# An Fv against a flavin-nucleotide-binding protein

The target is a flavin-nucleotide-binding protein from Microbacterium, or possibly one domain of it.

Target sequence: MRARDCWALLQGGGVGRLALVAVDGAPDLYPVDFTVHDGCLYVRSGPGSKLAALAARPQVAFETDGLDDGCRWSVVVRGQAARLDRDDEIEASGILDLVSSSPTPKHDFVCITPNRLSGRRFRVFPATAPQGAEQITGSPRVR

The binder is an antibody Fv, with starting sequence: VH: QVQLVQSGPEVKKPGTSMKISCKASGFTLLSYQPQWVRQARGQRLEWIGWIHLKAGITNYAQKFQERVTITRDMSTSTAYMELSSLRSEDTAVYYCAAADFYTHSFDYWGQGTLVTVSS VL: DIQMTQSPSSLSASVGDRVTITCRASQSVEDYLNWYQQKPGRAPKLLIYAADDLESGVPSRFSGSGSGTDFTLTISSLQPEDFATYYCQQGADGTYTFGQGTKLEIK

Binder residues carry the prefix H: (heavy chain) or L: (light chain), and target residues carry none. Numbering is sequential along each chain.

The site spans the target's N-terminal helix, including Arg4 and Trp7, the loop at Asp38 and Gly39, strands bearing Gln80 to Ala82 and Cys111 to Leu117, and a helical stretch around Glu89. All structures and mutational effects described here are computed, not measured. Each design is made from, and compared with, the best so far, called the parent.

## L:Asp93 to Gln

L:Asp93 to Gln, placed in the parent, shifts predicted binding very unfavorably. The aspartate, in CDR-L3, only grazes Asn115, and the mutant has no reliable pose. So slight a contact does not explain the loss, though removing a negative charge near Arg116 may contribute.

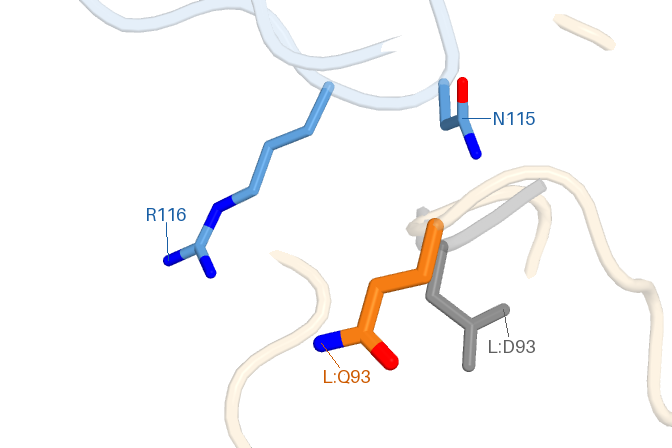
L:Asp93 to Gln near Asn115 and Arg116, with the old side chain gray, the new one orange and target residues blue. In every panel, a dashed line is a polar contact in that particular model; the text goes by what most predictions agree on, which may be fewer bonds.

## H:Lys54 to Arg, H:Phe101 to Ser, H:Tyr102 to Ser and L:Tyr32 to Gly

After these four mutations, the binder is predicted to hold the target more loosely. In the parent, H:Lys54 forms a salt bridge with Asp38, H:Phe101 lies against Asp38 and Gly39, H:Tyr102 against Trp7 and Gly39, and L:Tyr32 against Ala3 and Arg116. The mutant cannot be placed with confidence. Stripping three aromatic rings plausibly costs packing, but the effects cannot be separated.

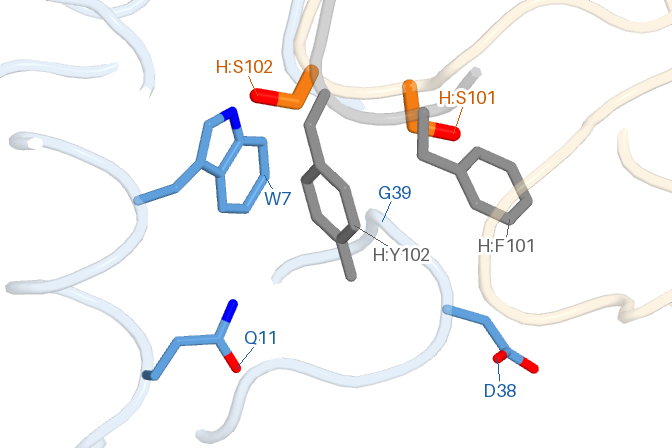
H:Tyr102 to Ser and H:Phe101 to Ser, laid onto the parent's pose, with Trp7, Asp38 and Gly39.

## H:Lys54 to His, H:Ala55 to Asp, L:Asp31 to Gln and L:Asp93 to Ile

Once these mutations are in the sequence, predicted affinity is far lower. They remove the charges that pair H:Lys54 with Asp38 and L:Asp31 with Arg2, put a carboxylate where H:Ala55 meets Cys111, and make L:93 hydrophobic. No dependable pose emerges, and any of them could be responsible.

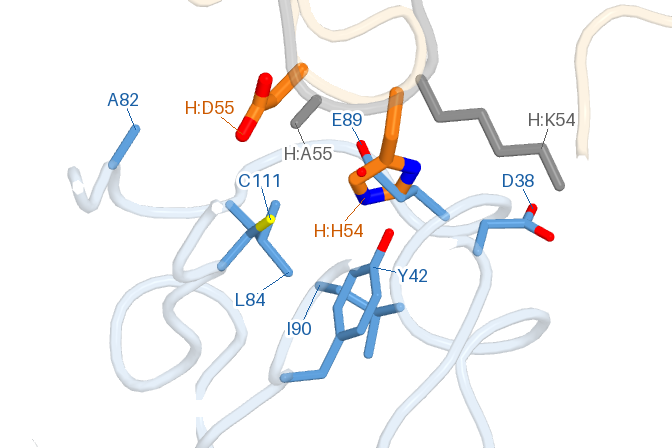
H:Lys54 to His and H:Ala55 to Asp, laid onto the parent's pose, with Asp38, Glu89 and Cys111.

## L:Gly94 to Tyr

L:Gly94 to Tyr is expected to impair binding severely. The glycine brushes Asn115, while the tyrosine leaves the binding mode unsettled. CDR-L3 may lack room for a ring here, or may need backbone angles that suit glycine.

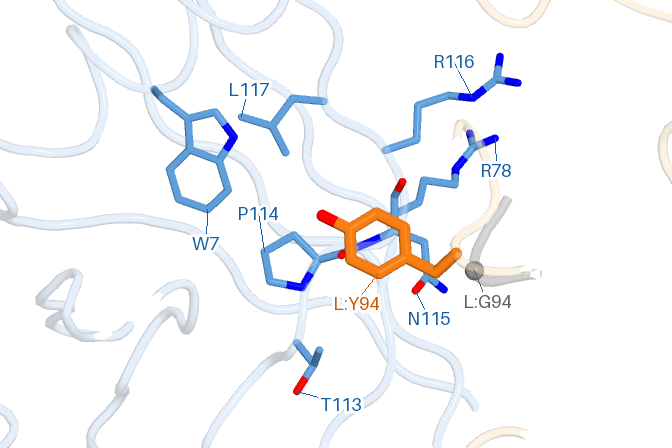
L:Gly94 to Tyr, laid onto the parent's pose, with Pro114, Asn115 and Arg116.

## L:Tyr32 to Val

Placing L:Tyr32 to Val in the parent moves computed binding sharply for the worse. This CDR-L1 tyrosine rests against Ala3 and Arg116 and hydrogen-bonds to the Leu117 backbone. The mutant's pose is uncertain, but short, nonpolar valine is unlikely to replace either the ring's surface or the hydroxyl's reach.

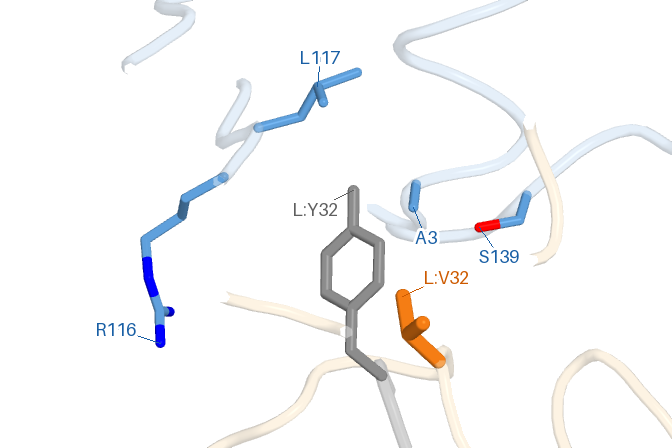
L:Tyr32 to Val with Ala3, Arg116 and Leu117.

## H:Ala55 to Asn, H:Phe101 to Tyr, L:Asp31 to Gln and L:Tyr32 to Phe

After this combination, the modelled grip on the target is much looser, and no reliable pose is found. Each change looks modest, yet L:31 loses the charge that pairs with Arg2, L:32 loses its hydroxyl, and polar groups are added where H:55 meets Cys111 and H:101 meets Gly39. Which change matters most is unresolved.

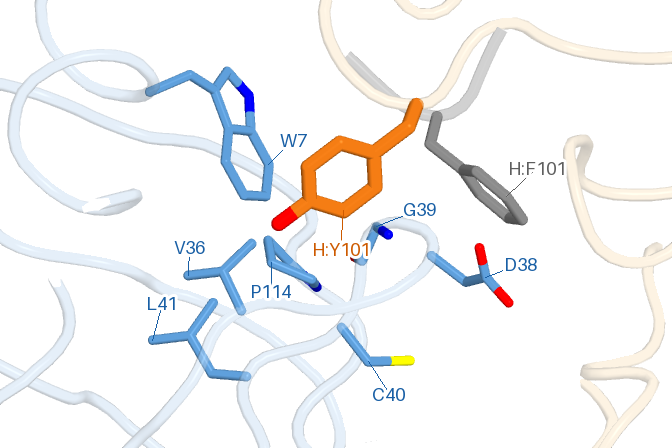
H:Phe101 to Tyr, laid onto the parent's pose, with Asp38, Gly39 and Cys40.

## H:Ala55 to Tyr

With H:Ala55 to Tyr in the sequence, affinity is predicted to be far lower. The alanine's methyl group, in CDR-H2, sits against Cys111. The mutant has no well-defined placement, possibly because the ring is too large for that space.

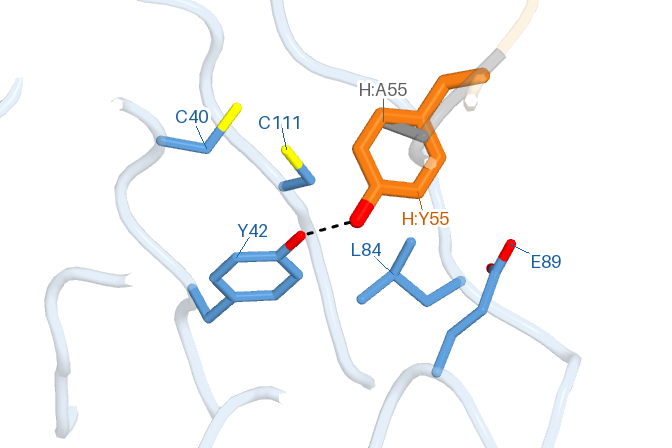
H:Ala55 to Tyr with Tyr42, Leu84 and Cys111.

## L:Val29 to Tyr

L:Val29 to Tyr probably impairs binding greatly, according to the prediction. The valine has only marginal contact with Arg116, and the mutant's pose is unreliable, so contacts offer no explanation. This position often points inward to support CDR-L1, and a ring could distort the loop.

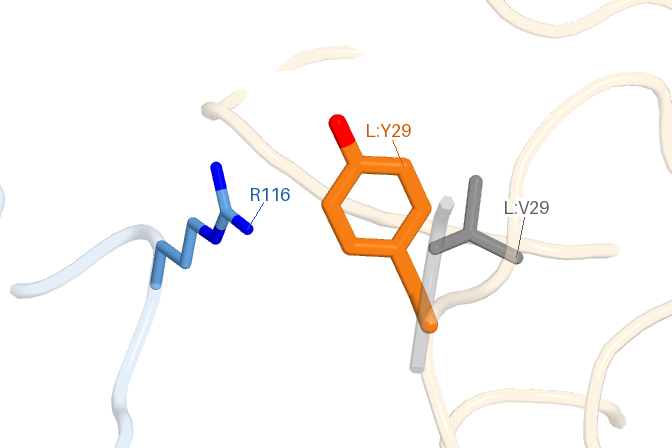
L:Val29 to Tyr beside Arg116.

## H:Gln33 to Ser, H:Ala55 to Tyr, L:Asp93 to Glu and L:Gly94 to Ile

Together, these mutations shift predicted binding very unfavorably and leave no trustworthy pose. In the parent, H:Gln33 skims Thr113, and the two light-chain residues skim Asn115. H:Ala55 to Tyr, at Cys111, produces a large predicted loss alone, so the others cannot be judged.

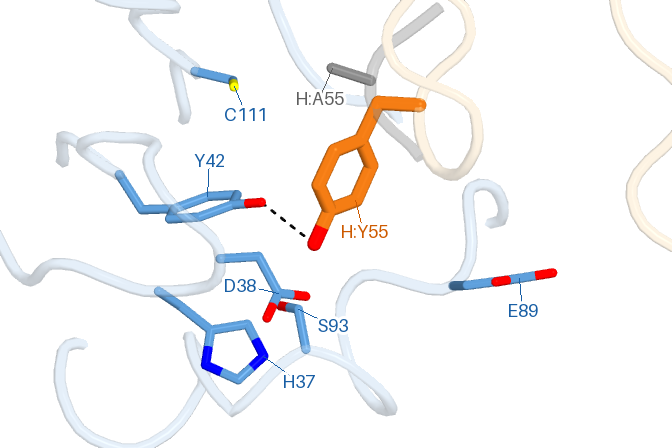
H:Ala55 to Tyr with Asp38, Tyr42 and Cys111.

## H:Ala55 to Arg

After H:Ala55 to Arg, the binder is expected to hold on far more loosely. The small contact with Cys111 gives way to an uncertain pose. Alanine is smaller than every replacement tried here, which suggests a limit on size, although only tyrosine and arginine are tested alone.

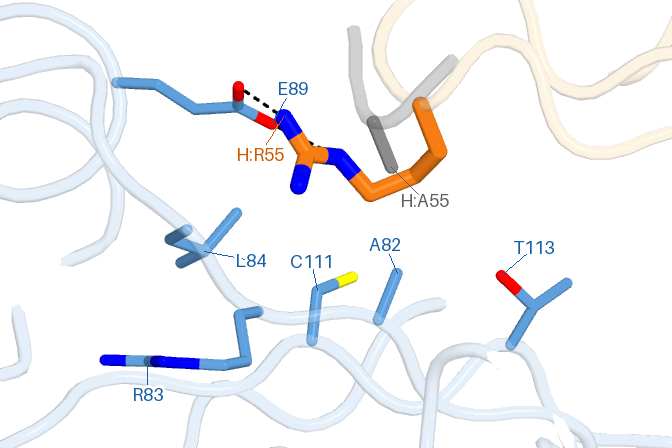
H:Ala55 to Arg with Leu84, Glu89 and Cys111.

## H:Tyr102 to Lys

Once H:Tyr102 to Lys is in the sequence, predicted affinity is far higher, and this design becomes the parent. The CDR-H3 tyrosine touches Trp7 and Gly39, and the lysine keeps the Trp7 contact. Its flexible chain may lie along the indole and allow a cation–π interaction. Elsewhere, H:Trp50 gains contact with Gln80, H:His52 with Thr113 and H:Lys54 with Glu89, suggesting that the heavy chain settles differently.

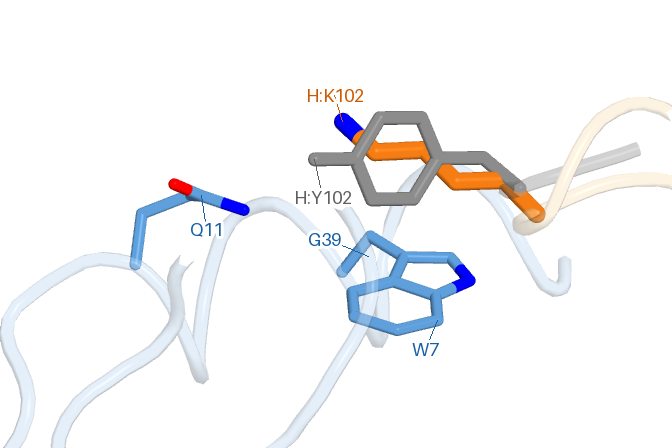
H:Tyr102 to Lys with Trp7, Gln11 and Gly39.

## H:Lys54 to Ile

H:Lys54 to Ile is predicted to improve binding and is carried forward. The CDR-H2 lysine pairs with Asp38 and touches Glu89, whereas isoleucine nestles against the target's Leu84, Ala92 and Ser93. Burying nonpolar surface may be worth more here than the salt bridge. In the framework, H:Arg72 gains a salt bridge with Glu89 and H:Met74 also reaches that residue, while H:Trp50 leaves Thr113.

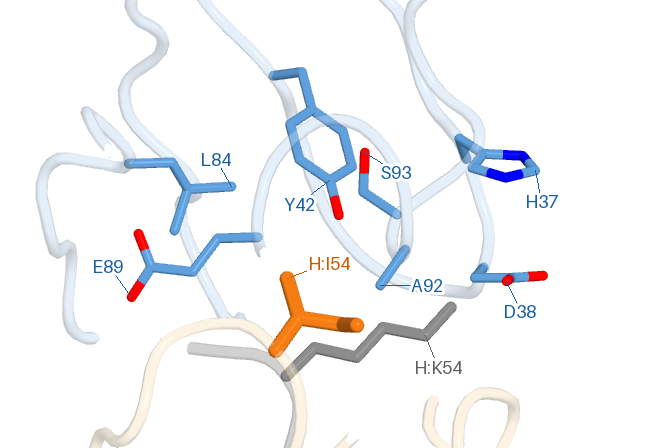
H:Lys54 to Ile with Asp38, Leu84, Glu89, Ala92 and Ser93.

## L:Glu30 to Met

L:Glu30 to Met, placed in the parent, leaves predicted binding about where it was and is not kept. The glutamate's salt bridge with Arg116 is exchanged for methionine contact with Ser118, and L:Ser28 loses its backbone hydrogen bond to Arg116. New contacts, including H:Phe101 with Thr113 and H:Lys102 with Gly39, may compensate. This salt bridge appears dispensable.

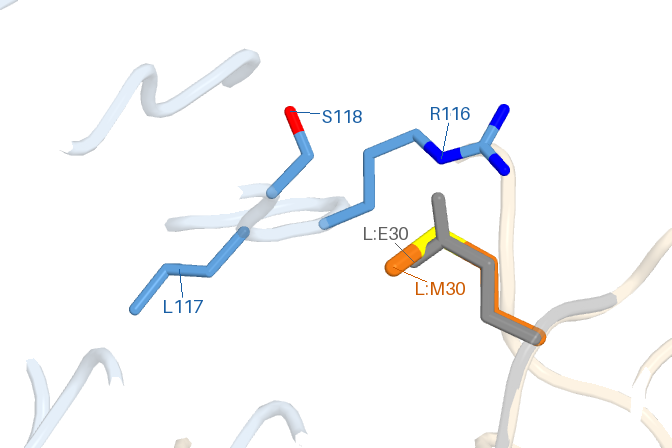
L:Glu30 to Met with Arg116, Leu117 and Ser118.

## H:Ile57 to Gln, H:Ala99 to Ser, L:Glu30 to Asp and L:Asp31 to Glu

After these mutations, the binder is predicted to hold the target more tightly, and all four enter the parent. H:Ile57 lies along Gln80 to Ala82; glutamine keeps the Ala82 contact and hydrogen-bonds to the Ala81 backbone. H:99 has no lasting target contact before or after.

The exchanged acids preserve their salt bridges, L:30 with Arg116 and L:31 with Arg2, and the longer L:Glu31 also leans on Ala3. Elsewhere, H:Ser31 reaches Asp38, H:His52 moves to Cys111, and H:Ile54 leaves Leu84. No single mutation can be credited.

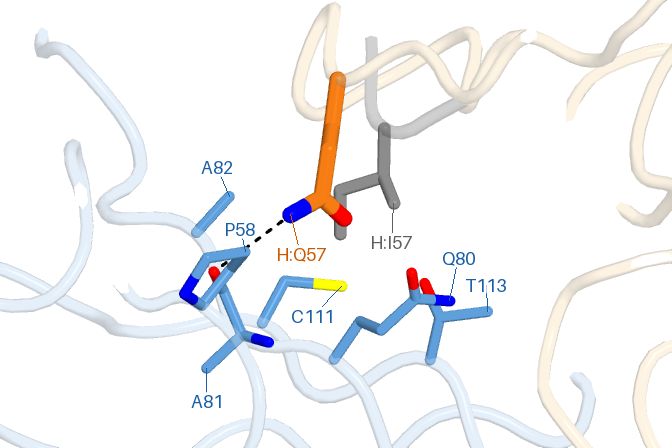
H:Ile57 to Gln with Gln80, Ala81 and Ala82.

## H:Lys102 to Ile

With H:Lys102 to Ile in place, computed affinity is far lower. The parent's lysine touches Trp7 and Gly39, while isoleucine meets Ala3, Arg4 and Trp7. H:His104 loses a hydrogen bond to the Asn115 backbone, H:Ser31 leaves Asp38, and L:Asp30 loses packing with Arg116. Since lysine also outperforms tyrosine, a flexible cation seems to suit this position better than hydrophobic bulk.

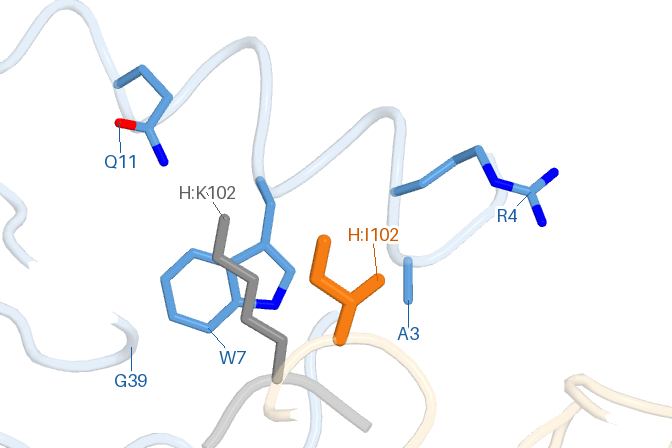
H:Lys102 to Ile with Ala3, Arg4, Trp7 and Gly39.

## L:Tyr32 to Arg

L:Tyr32 to Arg is expected to impair binding and is not kept. Arginine still lies against Arg116, but hydrogen-bonds to the backbone of Asn115 instead of Leu117. L:Asp30 loses packing with Arg116, and L:Glu31 with Ala3. The added charge may be unwelcome beside Arg116. Taken with valine, this suggests a need for tyrosine's ring and hydroxyl.

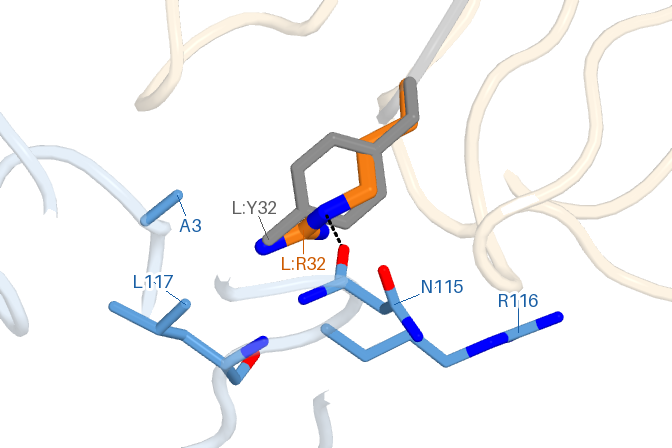
L:Tyr32 to Arg with Asn115, Arg116 and Leu117.

## The final design

The best design carries H:Lys54 to Ile, H:Ile57 to Gln, H:Ala99 to Ser, H:Tyr102 to Lys, L:Glu30 to Asp and L:Asp31 to Glu. Its predicted binding is far better than that of the starting Fv, and its interface is modelled with confidence.

Final sequence: VH: QVQLVQSGPEVKKPGTSMKISCKASGFTLLSYQPQWVRQARGQRLEWIGWIHLIAGQTNYAQKFQERVTITRDMSTSTAYMELSSLRSEDTAVYYCAASDFKTHSFDYWGQGTLVTVSS VL: DIQMTQSPSSLSASVGDRVTITCRASQSVDEYLNWYQQKPGRAPKLLIYAADDLESGVPSRFSGSGSGTDFTLTISSLQPEDFATYYCQQGADGTYTFGQGTKLEIK

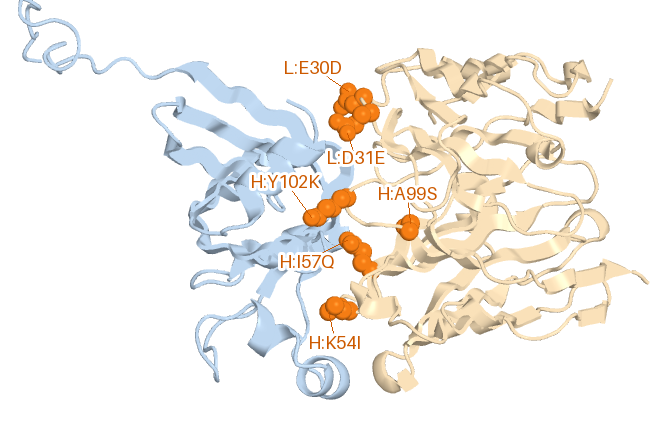
The final complex, with the target pale blue, the binder pale orange and side chains that differ from the start as orange spheres.

## What this target wants from a binder

On the heavy chain, the predictions favor lysine at H:102 against Trp7 and Gly39, the largest gain seen, and a nonpolar side chain at H:54, where isoleucine finally rests against Ile95. H:Phe101 covers Gly39, Cys40 and Thr113, and H:His104 hydrogen-bonds to the Pro114 and Asn115 backbone. H:Gln57 engages the Ala81 backbone, though its benefit is not isolated.

On the light chain, the favored design offers acids to the target's arginines: L:Glu31 and L:Asp52 to Arg2, L:Asp53 to Arg4, and L:Asp30 and L:Asp93 to Arg116. Of these, L:30 tolerates methionine. L:Tyr32 lies against Arg116 and bonds to the Leu117 backbone, while the backbone of L:Gly94 bonds to Asn115.

The predictions disfavor bulky replacements at H:Ala55, L:Val29 and L:Gly94, glutamine at L:93, valine or arginine at L:32, and tyrosine or isoleucine at H:102. Even a residue with little direct target contact can be costly to change.